A phenylalanine on a helix sits at the center of this binding site on a Bacteroidales nucleotidyltransferase, and the binder built around it is a 125-residue nanobody. All structures and effects on binding described here are inferred by computation, not observed in experiments.

Target sequence: MSERDSIIQHLIEALPAFPIKKAWLFGSYAEGTATKDSDVDLLVTYDNEENISLFTIGGIISNLSDIIGKAVDIVEEDCLLPFARKSVDATKILIYERST

Starting nanobody: DVQLVESGGGLVQPGGSLRLSCAASGRTFSDLDMGWFRQAPGKAREFVVAITRDGTTLDAVSLEGRFTISRDNAKNTVYLQINSLRPEDTAVYYCASEESEPVDDYGDKTYTTYWGQGTLVTVSS

The two are predicted to dock like this:
Amino acid sequence: MSERDSIIQHLIEALPAFPIKKAWLFGSYAEGTATKDSDVDLLVTYDNEENISLFTIGGIISNLSDIIGKAVDIVEEDCLLPFARKSVDATKILIYERST
Amino acid sequence: DVQLVESGGGLVQPGGSLRLSCAASGRTFSDLDMGWFRQAPGKAREFVVAITRDGTTLDAVSLEGRFTISRDNAKNTVYLQINSLRPEDTAVYYCASEESEPVDDYGDKTYTTYWGQGTLVTVSS
């Protein structure tokens, strides 16, 4: 099992516990260019975006980093800058979506 | 400014329980998101638990569900219930609040964080 596949499996198992509606892997792990020092980049939408706080976001980052043993960065889908959107949309991998 | 005053810290035995309180003033409490953090001697401050203004909570998974946050908007107070206390829970516990203001109509926000002075919890061996 590749390192990327292992990271994805750990994320799939962990993400249901958090107030996240959808999550994509992007960046170097999605593109296949990751090194041992690469962060794990997640693009997310939250279950209730009107009431998410920086405390909650920081808690999610801290918890996910502890679970997978690597630094995790989170970017909200709606906050992705236009110049990055084409590249991210071309390589992102949907890894989690909460069922209704 | 938001002012936060923690209380309820003290010396407890392992396996015991303790309830911390944090009284807030200076802003409309129902508009604040709240959290608890802790700092053990020689360590960085770490996340314990948070609660949003609508009551949604998140706790640190490493704490194994032993820490529960709640809020009472009528009393402008947030609580931290700590159960099954362990010596490694010894730390200064800080109450924090977060206020957000829109930067524009498109959902961008700025955030201001306020901290209490902390309350010491010591778990004896």
């Amino acid at each position: 099992m590749s390192e990327r596949d292992s990271i994805i499996q750990h994320l799939i198992e962990a993400l249901p516990a958090f107030p996240i509606k959808k999550a994509w892997l992007f960046g170097s792990y999605a593109e296949g260019t990751a090194t041992k020092d690469s962060d794990v980049d997640l693009l997310v939408t939250y279950d209730n975006e009107e009431n998410i706080s920086l405390f909650t976001i920081g808690g999610i980052i801290s918890n996910l980093s502890d679970i997978i043993g690597k630094a995790v960065d989170i970017v909200e889908e709606d906050c992705l800058l236009p110049f990055a959107r084409k590249s991210v949309d071309a390589t992102k991998i949907l890894i989690y979506e909460r069922s209704t | 400014d938001v002012q936060l005053v923690e209380s309820g810290g003290g010396l407890v035995q392992p396996g015991g329980s303790l309830r911390l309180s944090c009284a807030a003033s200076g802003r409309t409490f129902s508009d604040l998101d709240m959290g608890w953090f802790r700092q053990a001697p020689g360590k960085a401050r770490e996340f314990v638990v948070a609660i949003t203004r609508d009551g949604t909570t998140l706790d640190a998974v490493s704490l194994e569900g032993r820490f529960t946050i709640s809020r009472d908007n009528a009393k402008n107070t947030v609580y931290l219930q700590i159960n099954s206390l362990r010596p490694e829970d010894t730390a200064v516990y800080y109450c924090a609040s977060e206020e957000s203001e829109p930067v524009d109509d498109y959902g961008d926000k700025t955030y201001t964080t306020y901290w209490g002075q902390g309350t010491l919890v010591t778990v004896s061996s």

Numbering runs sequentially along each chain, not by an antibody scheme. The phenylalanine is target F55, whose helix continues through G59 and N63 and is preceded by a loop containing E50 to S53. Each trial alters the current lead, the best design so far.

What happens when T52S and D54S in CDR2 are combined with E98L in CDR3? Binder T52 grazes target N51, S53 and T56, and binder D54 hydrogen-bonds to target N48 and N51. Binder E98 lies against target S53, L54 and F55 and hydrogen-bonds to the L54 backbone.

The trio is predicted to destabilize the complex and is dropped. No reliable pose emerges. Leucine cannot supply glutamate's hydrogen bond, which may matter, but any of the changes could be responsible.

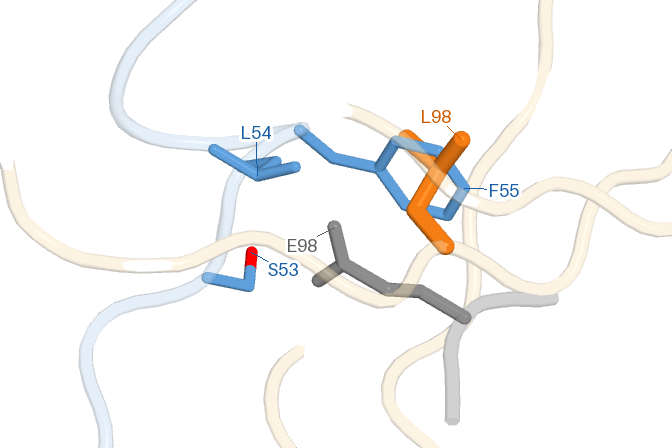
E98L overlaid on the earlier pose near target S53, L54 and F55, with the old side chain gray, the new one orange and target residues blue. In every panel, a dashed line is a polar contact in that particular model; the discussion ignores those that don't recur across predictions.

How does E98K fare alongside G35S? It replaces the same glutamate, while binder G35 in CDR1 only brushes target F55.

This variant is expected to be a weaker binder, so the start remains the current lead. Its placement is uncertain. An acid plausibly suits the exposed backbone NH groups at the beginning of a helix better than lysine does, though G35S may also contribute.

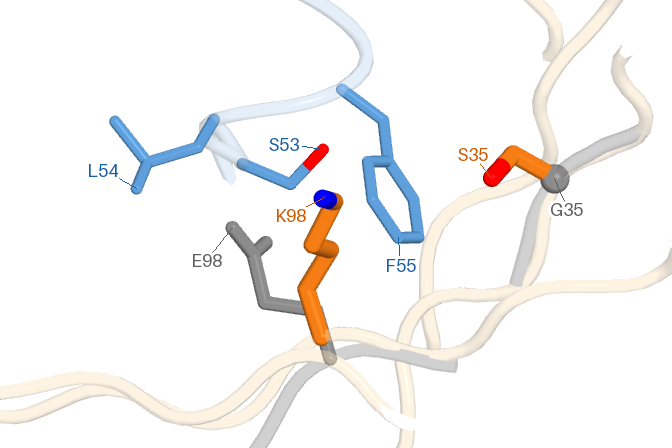
E98K and G35S superimposed on the earlier pose, with target S53, L54 and F55.

What do D59N and Y111F do together? Binder D59 in CDR2 hydrogen-bonds through its backbone to target N63, and binder Y111 in CDR3 rests on target L54.

The pair is predicted to be deleterious and is not kept. One change removes a charge and the other a hydroxyl, but with no dependable pose, the contacts do not explain the result.

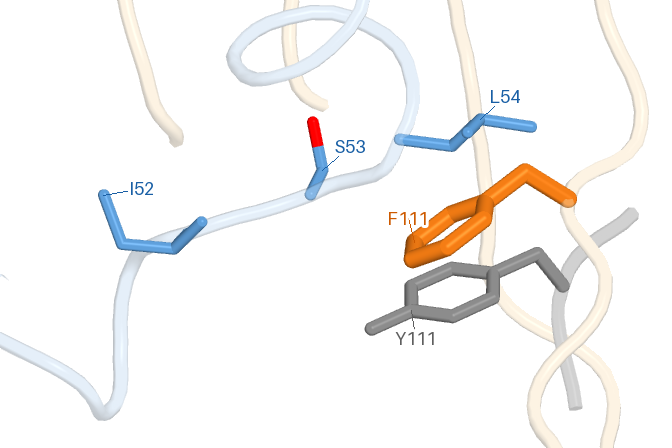
Y111F beside target I52, S53 and L54.

Binder T113 in CDR3 sits against target F55, so what follows from T113F?

The modelled interface deteriorates, and threonine stays. The variant cannot be placed with confidence. Binder F37, A50, A96 and E98 already surround target F55, so there may be no room for another ring.

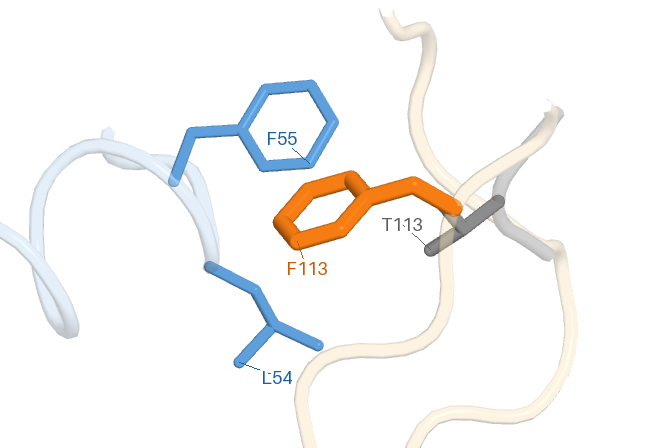
T113F laid onto the earlier pose, with target L54 and F55.

What is the effect of D33H, at a CDR1 position where aspartate lies against target S53?

The modelled interface improves greatly, and this becomes the current lead. Histidine keeps the S53 contact and also reaches target N51, while binder D54 now bonds to N51 through its backbone instead of its side chain. The ring probably covers the loop better, and shedding a negative charge near an acidic stretch of the target may help.

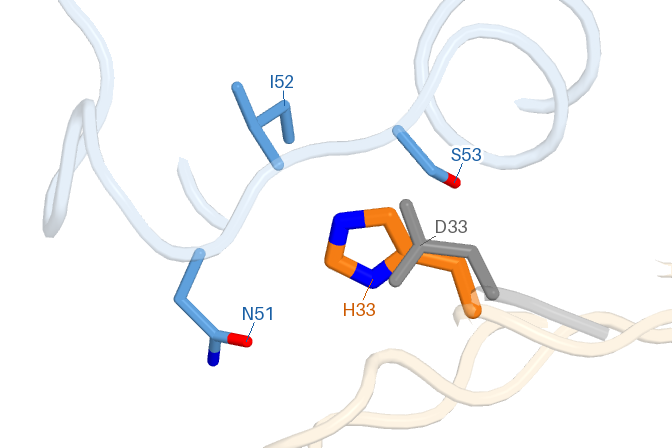
D33H next to target N51, I52 and S53.

How does the design respond to L58G? This CDR2 leucine nestles among target F18, T56, G59 and I60.

The change is predicted to destabilize the complex severely and is discarded. No trustworthy pose is found. Glycine has no side chain, so it probably leaves this largely nonpolar patch uncovered, and it may loosen CDR2 as well.

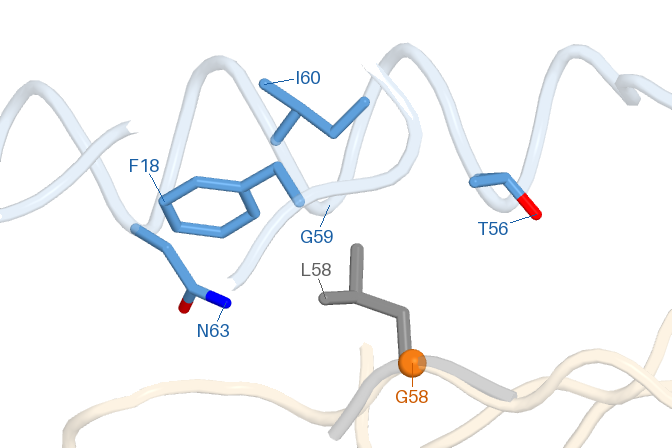
L58G overlaid on the earlier pose, with target F18, T56, G59, I60 and N63.

What comes of combining T56H, E98W and Y111F? In the current lead, binder T56 in CDR2 hydrogen-bonds to target N51, binder E98 contacts target S53 to F55 and bonds to the L54 backbone, and binder Y111 leans on L54.

A much weaker binder is expected, and none of the changes is retained. The binding geometry is unresolved. Tryptophan may crowd the start of the helix while giving up glutamate's hydrogen bond, but its share of the loss is unknown.

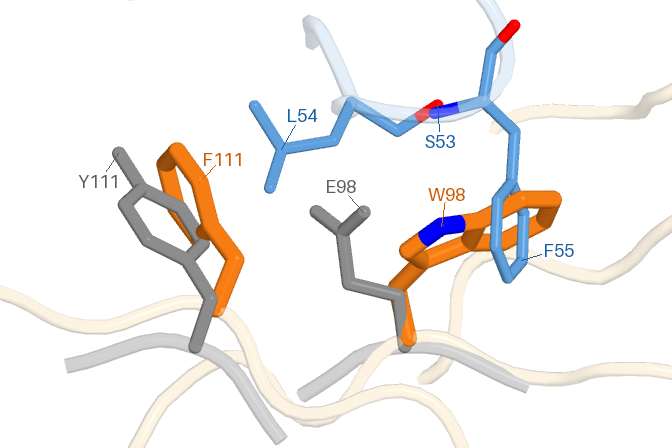
E98W and Y111F placed on the earlier pose, with target S53, L54 and F55.

Binder A50 in CDR2 also touches target F55, so what does A50T do?

It is predicted to be beneficial and joins the current lead. Threonine still contacts F55, although hydrogen bonds from binder T52, D54 and T56 to target N51 disappear. A slightly larger side chain may fit the ring snugly enough to outweigh those losses, but the contacts alone do not show this.

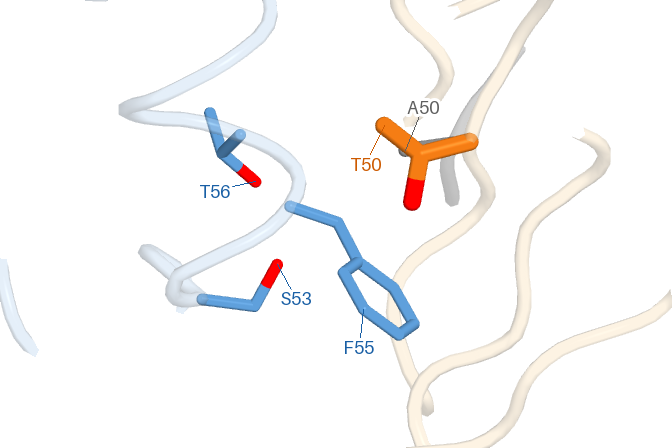
A50T with target S53, F55 and T56.

What happens with G35A and Y111K, where the binder's glycine skims target F55 and its tyrosine rests on target L54?

Together they are predicted to stabilize the complex, and both are carried forward. Alanine now presses against F55, and lysine keeps the L54 contact while hydrogen-bonding to the backbone of target I52. Binder E98 loses a hydrogen bond it had acquired to the F55 backbone. The added methyl, the lysine's bond or both could account for the gain.

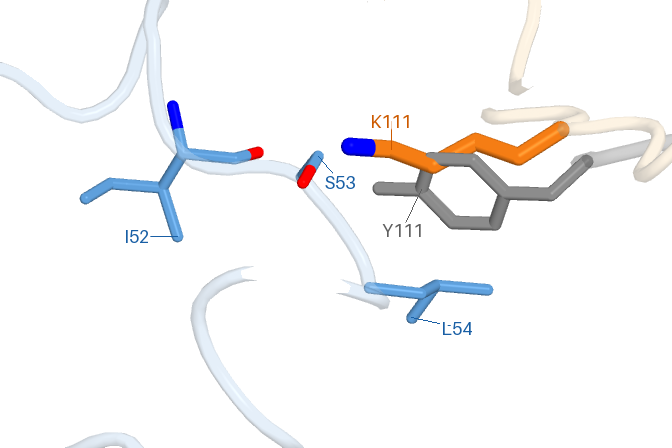
Y111K beside target I52, S53 and L54.

How does K109R fare, at a CDR3 position with no lasting contact with the target?

It is predicted to be neutral, and the current lead keeps lysine. Arginine finds no steady partner either, which likely explains why exchanging these positive residues matters little.

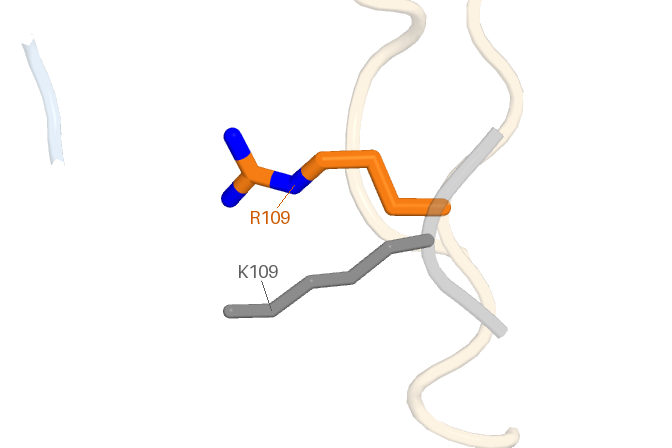
K109R, with no target residue close enough to be drawn.

What about L58Y, which puts an aromatic ring where the binder's leucine meets target F18, T56, G59 and I60?

The modelled interface deteriorates sharply, so leucine stays. Tyrosine touches target P19 and T56 but loses F18, G59 and I60. Taken with L58G, this suggests that the patch needs a nonpolar side chain of about leucine's size and shape.

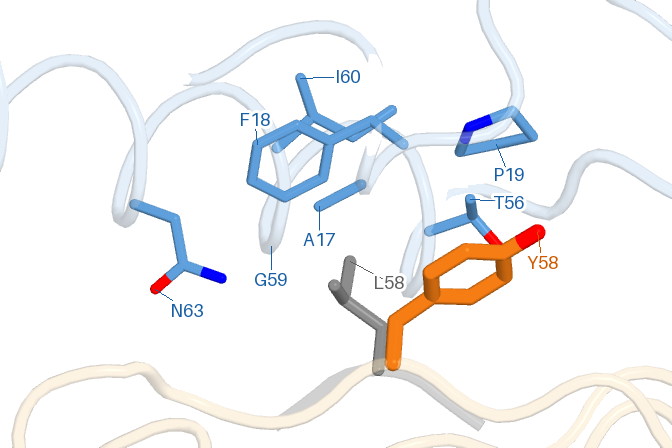
L58Y among target F18, P19, T56, G59 and I60.

What results from M34L, D59L and S97W? Binder M34 in CDR1 and S97 in CDR3 only graze target F55, and binder D59 makes its backbone hydrogen bond to target N63.

The combination is expected to give a weaker binder and is set aside. The backbone bond survives, and L34 and W97 remain at the fringe of F55, so the contacts offer no explanation.

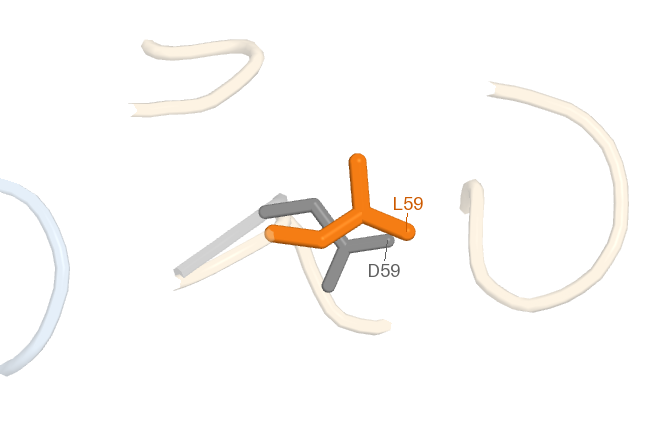
D59L, with no target residue near enough to show.

Binder R53 in CDR2 lightly touches target E50, so what does R53V do?

The modelled interface is about as good as before, and the change is not adopted. Valine makes no persistent contact, suggesting that the arginine gains little from the nearby glutamate despite their opposite charges.

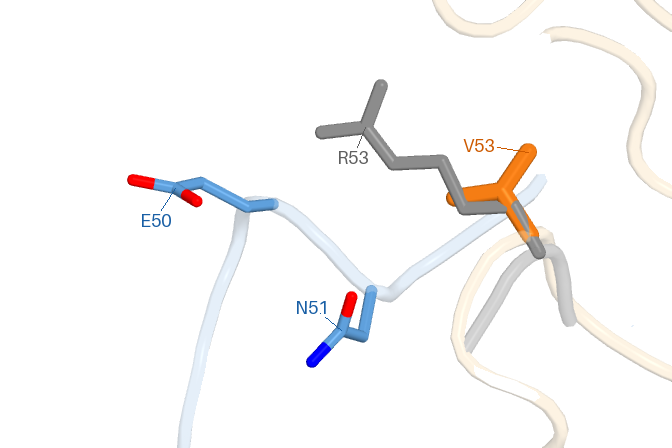
R53V near target E50 and N51.

And what if R53T replaces that same arginine at the edge of target E50?

This too is predicted to be neutral, leaving the current lead as it is. Threonine just brushes target N51. With charged, nonpolar and small polar residues faring alike, the position appears peripheral.

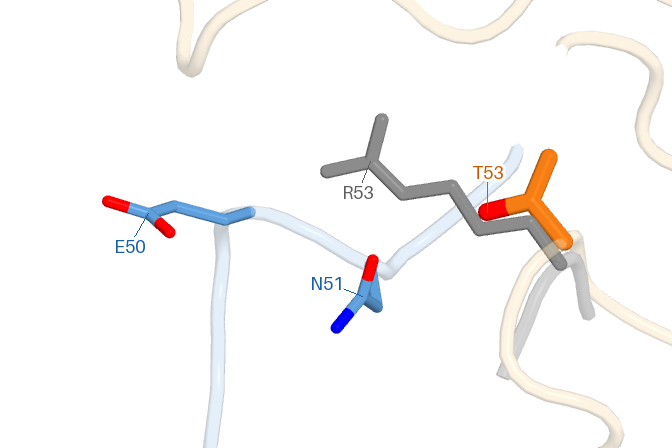
R53T near target E50 and N51.

How do H33L, A35P and S97D fare as a set? At this stage binder H33 lies against target S53, while binder A35 contacts target F55 and binder S97 scarcely reaches it.

The set is predicted to be strongly deleterious and is rejected. No convincing pose is obtained. Proline could distort the strand that supports position 35, leucine lacks histidine's polar ring, and aspartate could bury a charge, but these possibilities cannot be separated.

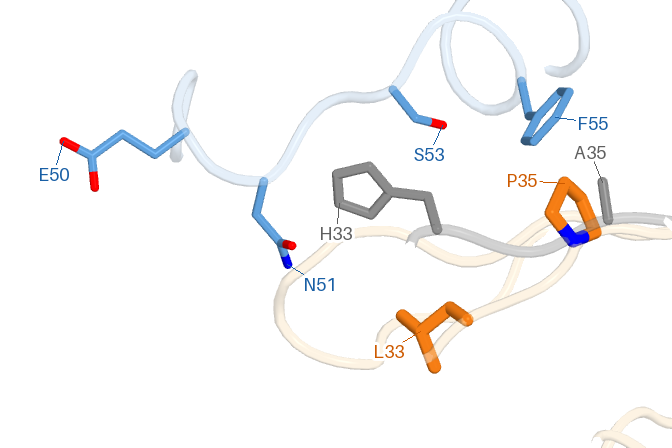
H33L and A35P superimposed on the earlier pose, with target E50, N51, S53 and F55.

What follows from D31A, T52S and S97R? Binder D31 in CDR1 has no steady target contact, binder T52 skims target N51 and T56, and binder S97 grazes target F55.

The variant is expected to be a stronger binder and becomes the current lead. S52 settles against target N51 and hydrogen-bonds to its backbone, while A31 stays out of contact and R97 remains marginal. Binder H33 gains a bond to the backbone of target E50, and binder D54 regains its backbone bond to N51. A closer fit to the loop is a plausible cause, but T52S also appeared in the unfavorable first trial and is never tested alone.

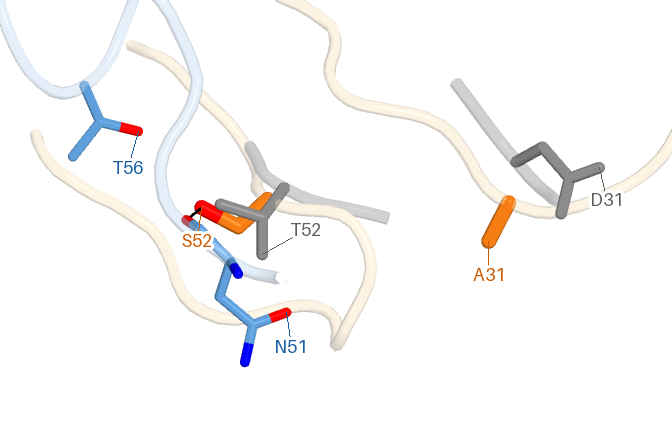
T52S and D31A, with target N51 and T56.

This last lead is the best design overall. It carries D31A, D33H, G35A, A50T, T52S, S97R and Y111K, has a confidently modelled interface, and is expected to be a far stronger binder than the start.

Final nanobody: DVQLVESGGGLVQPGGSLRLSCAASGRTFSALHMAWFRQAPGKAREFVVTISRDGTTLDAVSLEGRFTISRDNAKNTVYLQINSLRPEDTAVYYCAREESEPVDDYGDKTKTTYWGQGTLVTVSS

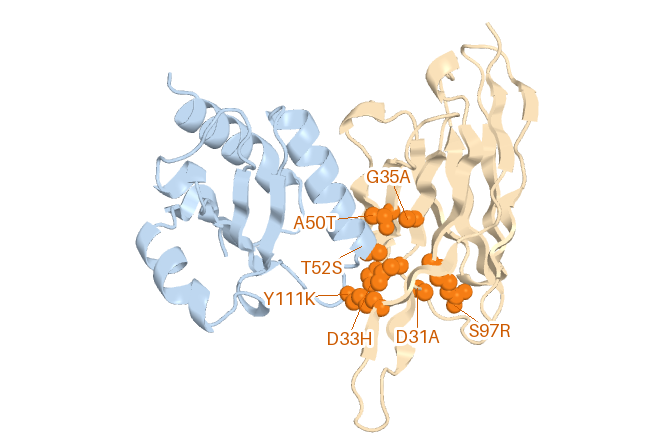
The whole final complex, with the target pale blue, the binder pale orange and side chains that differ from the start as orange spheres.

The predictions favor a binder that encloses target F55 with compact side chains, here A35, T50, A96 and T113, beside framework F37. Modest growth at position 50 is favored, whereas phenylalanine at 113 is not. Farther along the helix, binder L58 covers target F18, T56 and G59, and neither glycine nor tyrosine can stand in for it. Binder F47 meets target G59, and the backbones of binder D59 and V61 hold target N63.

At the target loop and the start of the helix, the predictions favor polar groups that reach the backbone: binder H33 to target E50, S52 to target N51, K111 to target I52 and E98 to target L54. Histidine at 33 has the clearest support, since it was introduced alone. Every variant that replaces E98 fares worse, although always in company with other changes, so glutamate is the safer choice. Binder positions 53 and 109 appear to offer little. The main things to avoid are crowding target F55, resizing binder L58 and giving up the hydrogen-bond acceptor at binder position 98.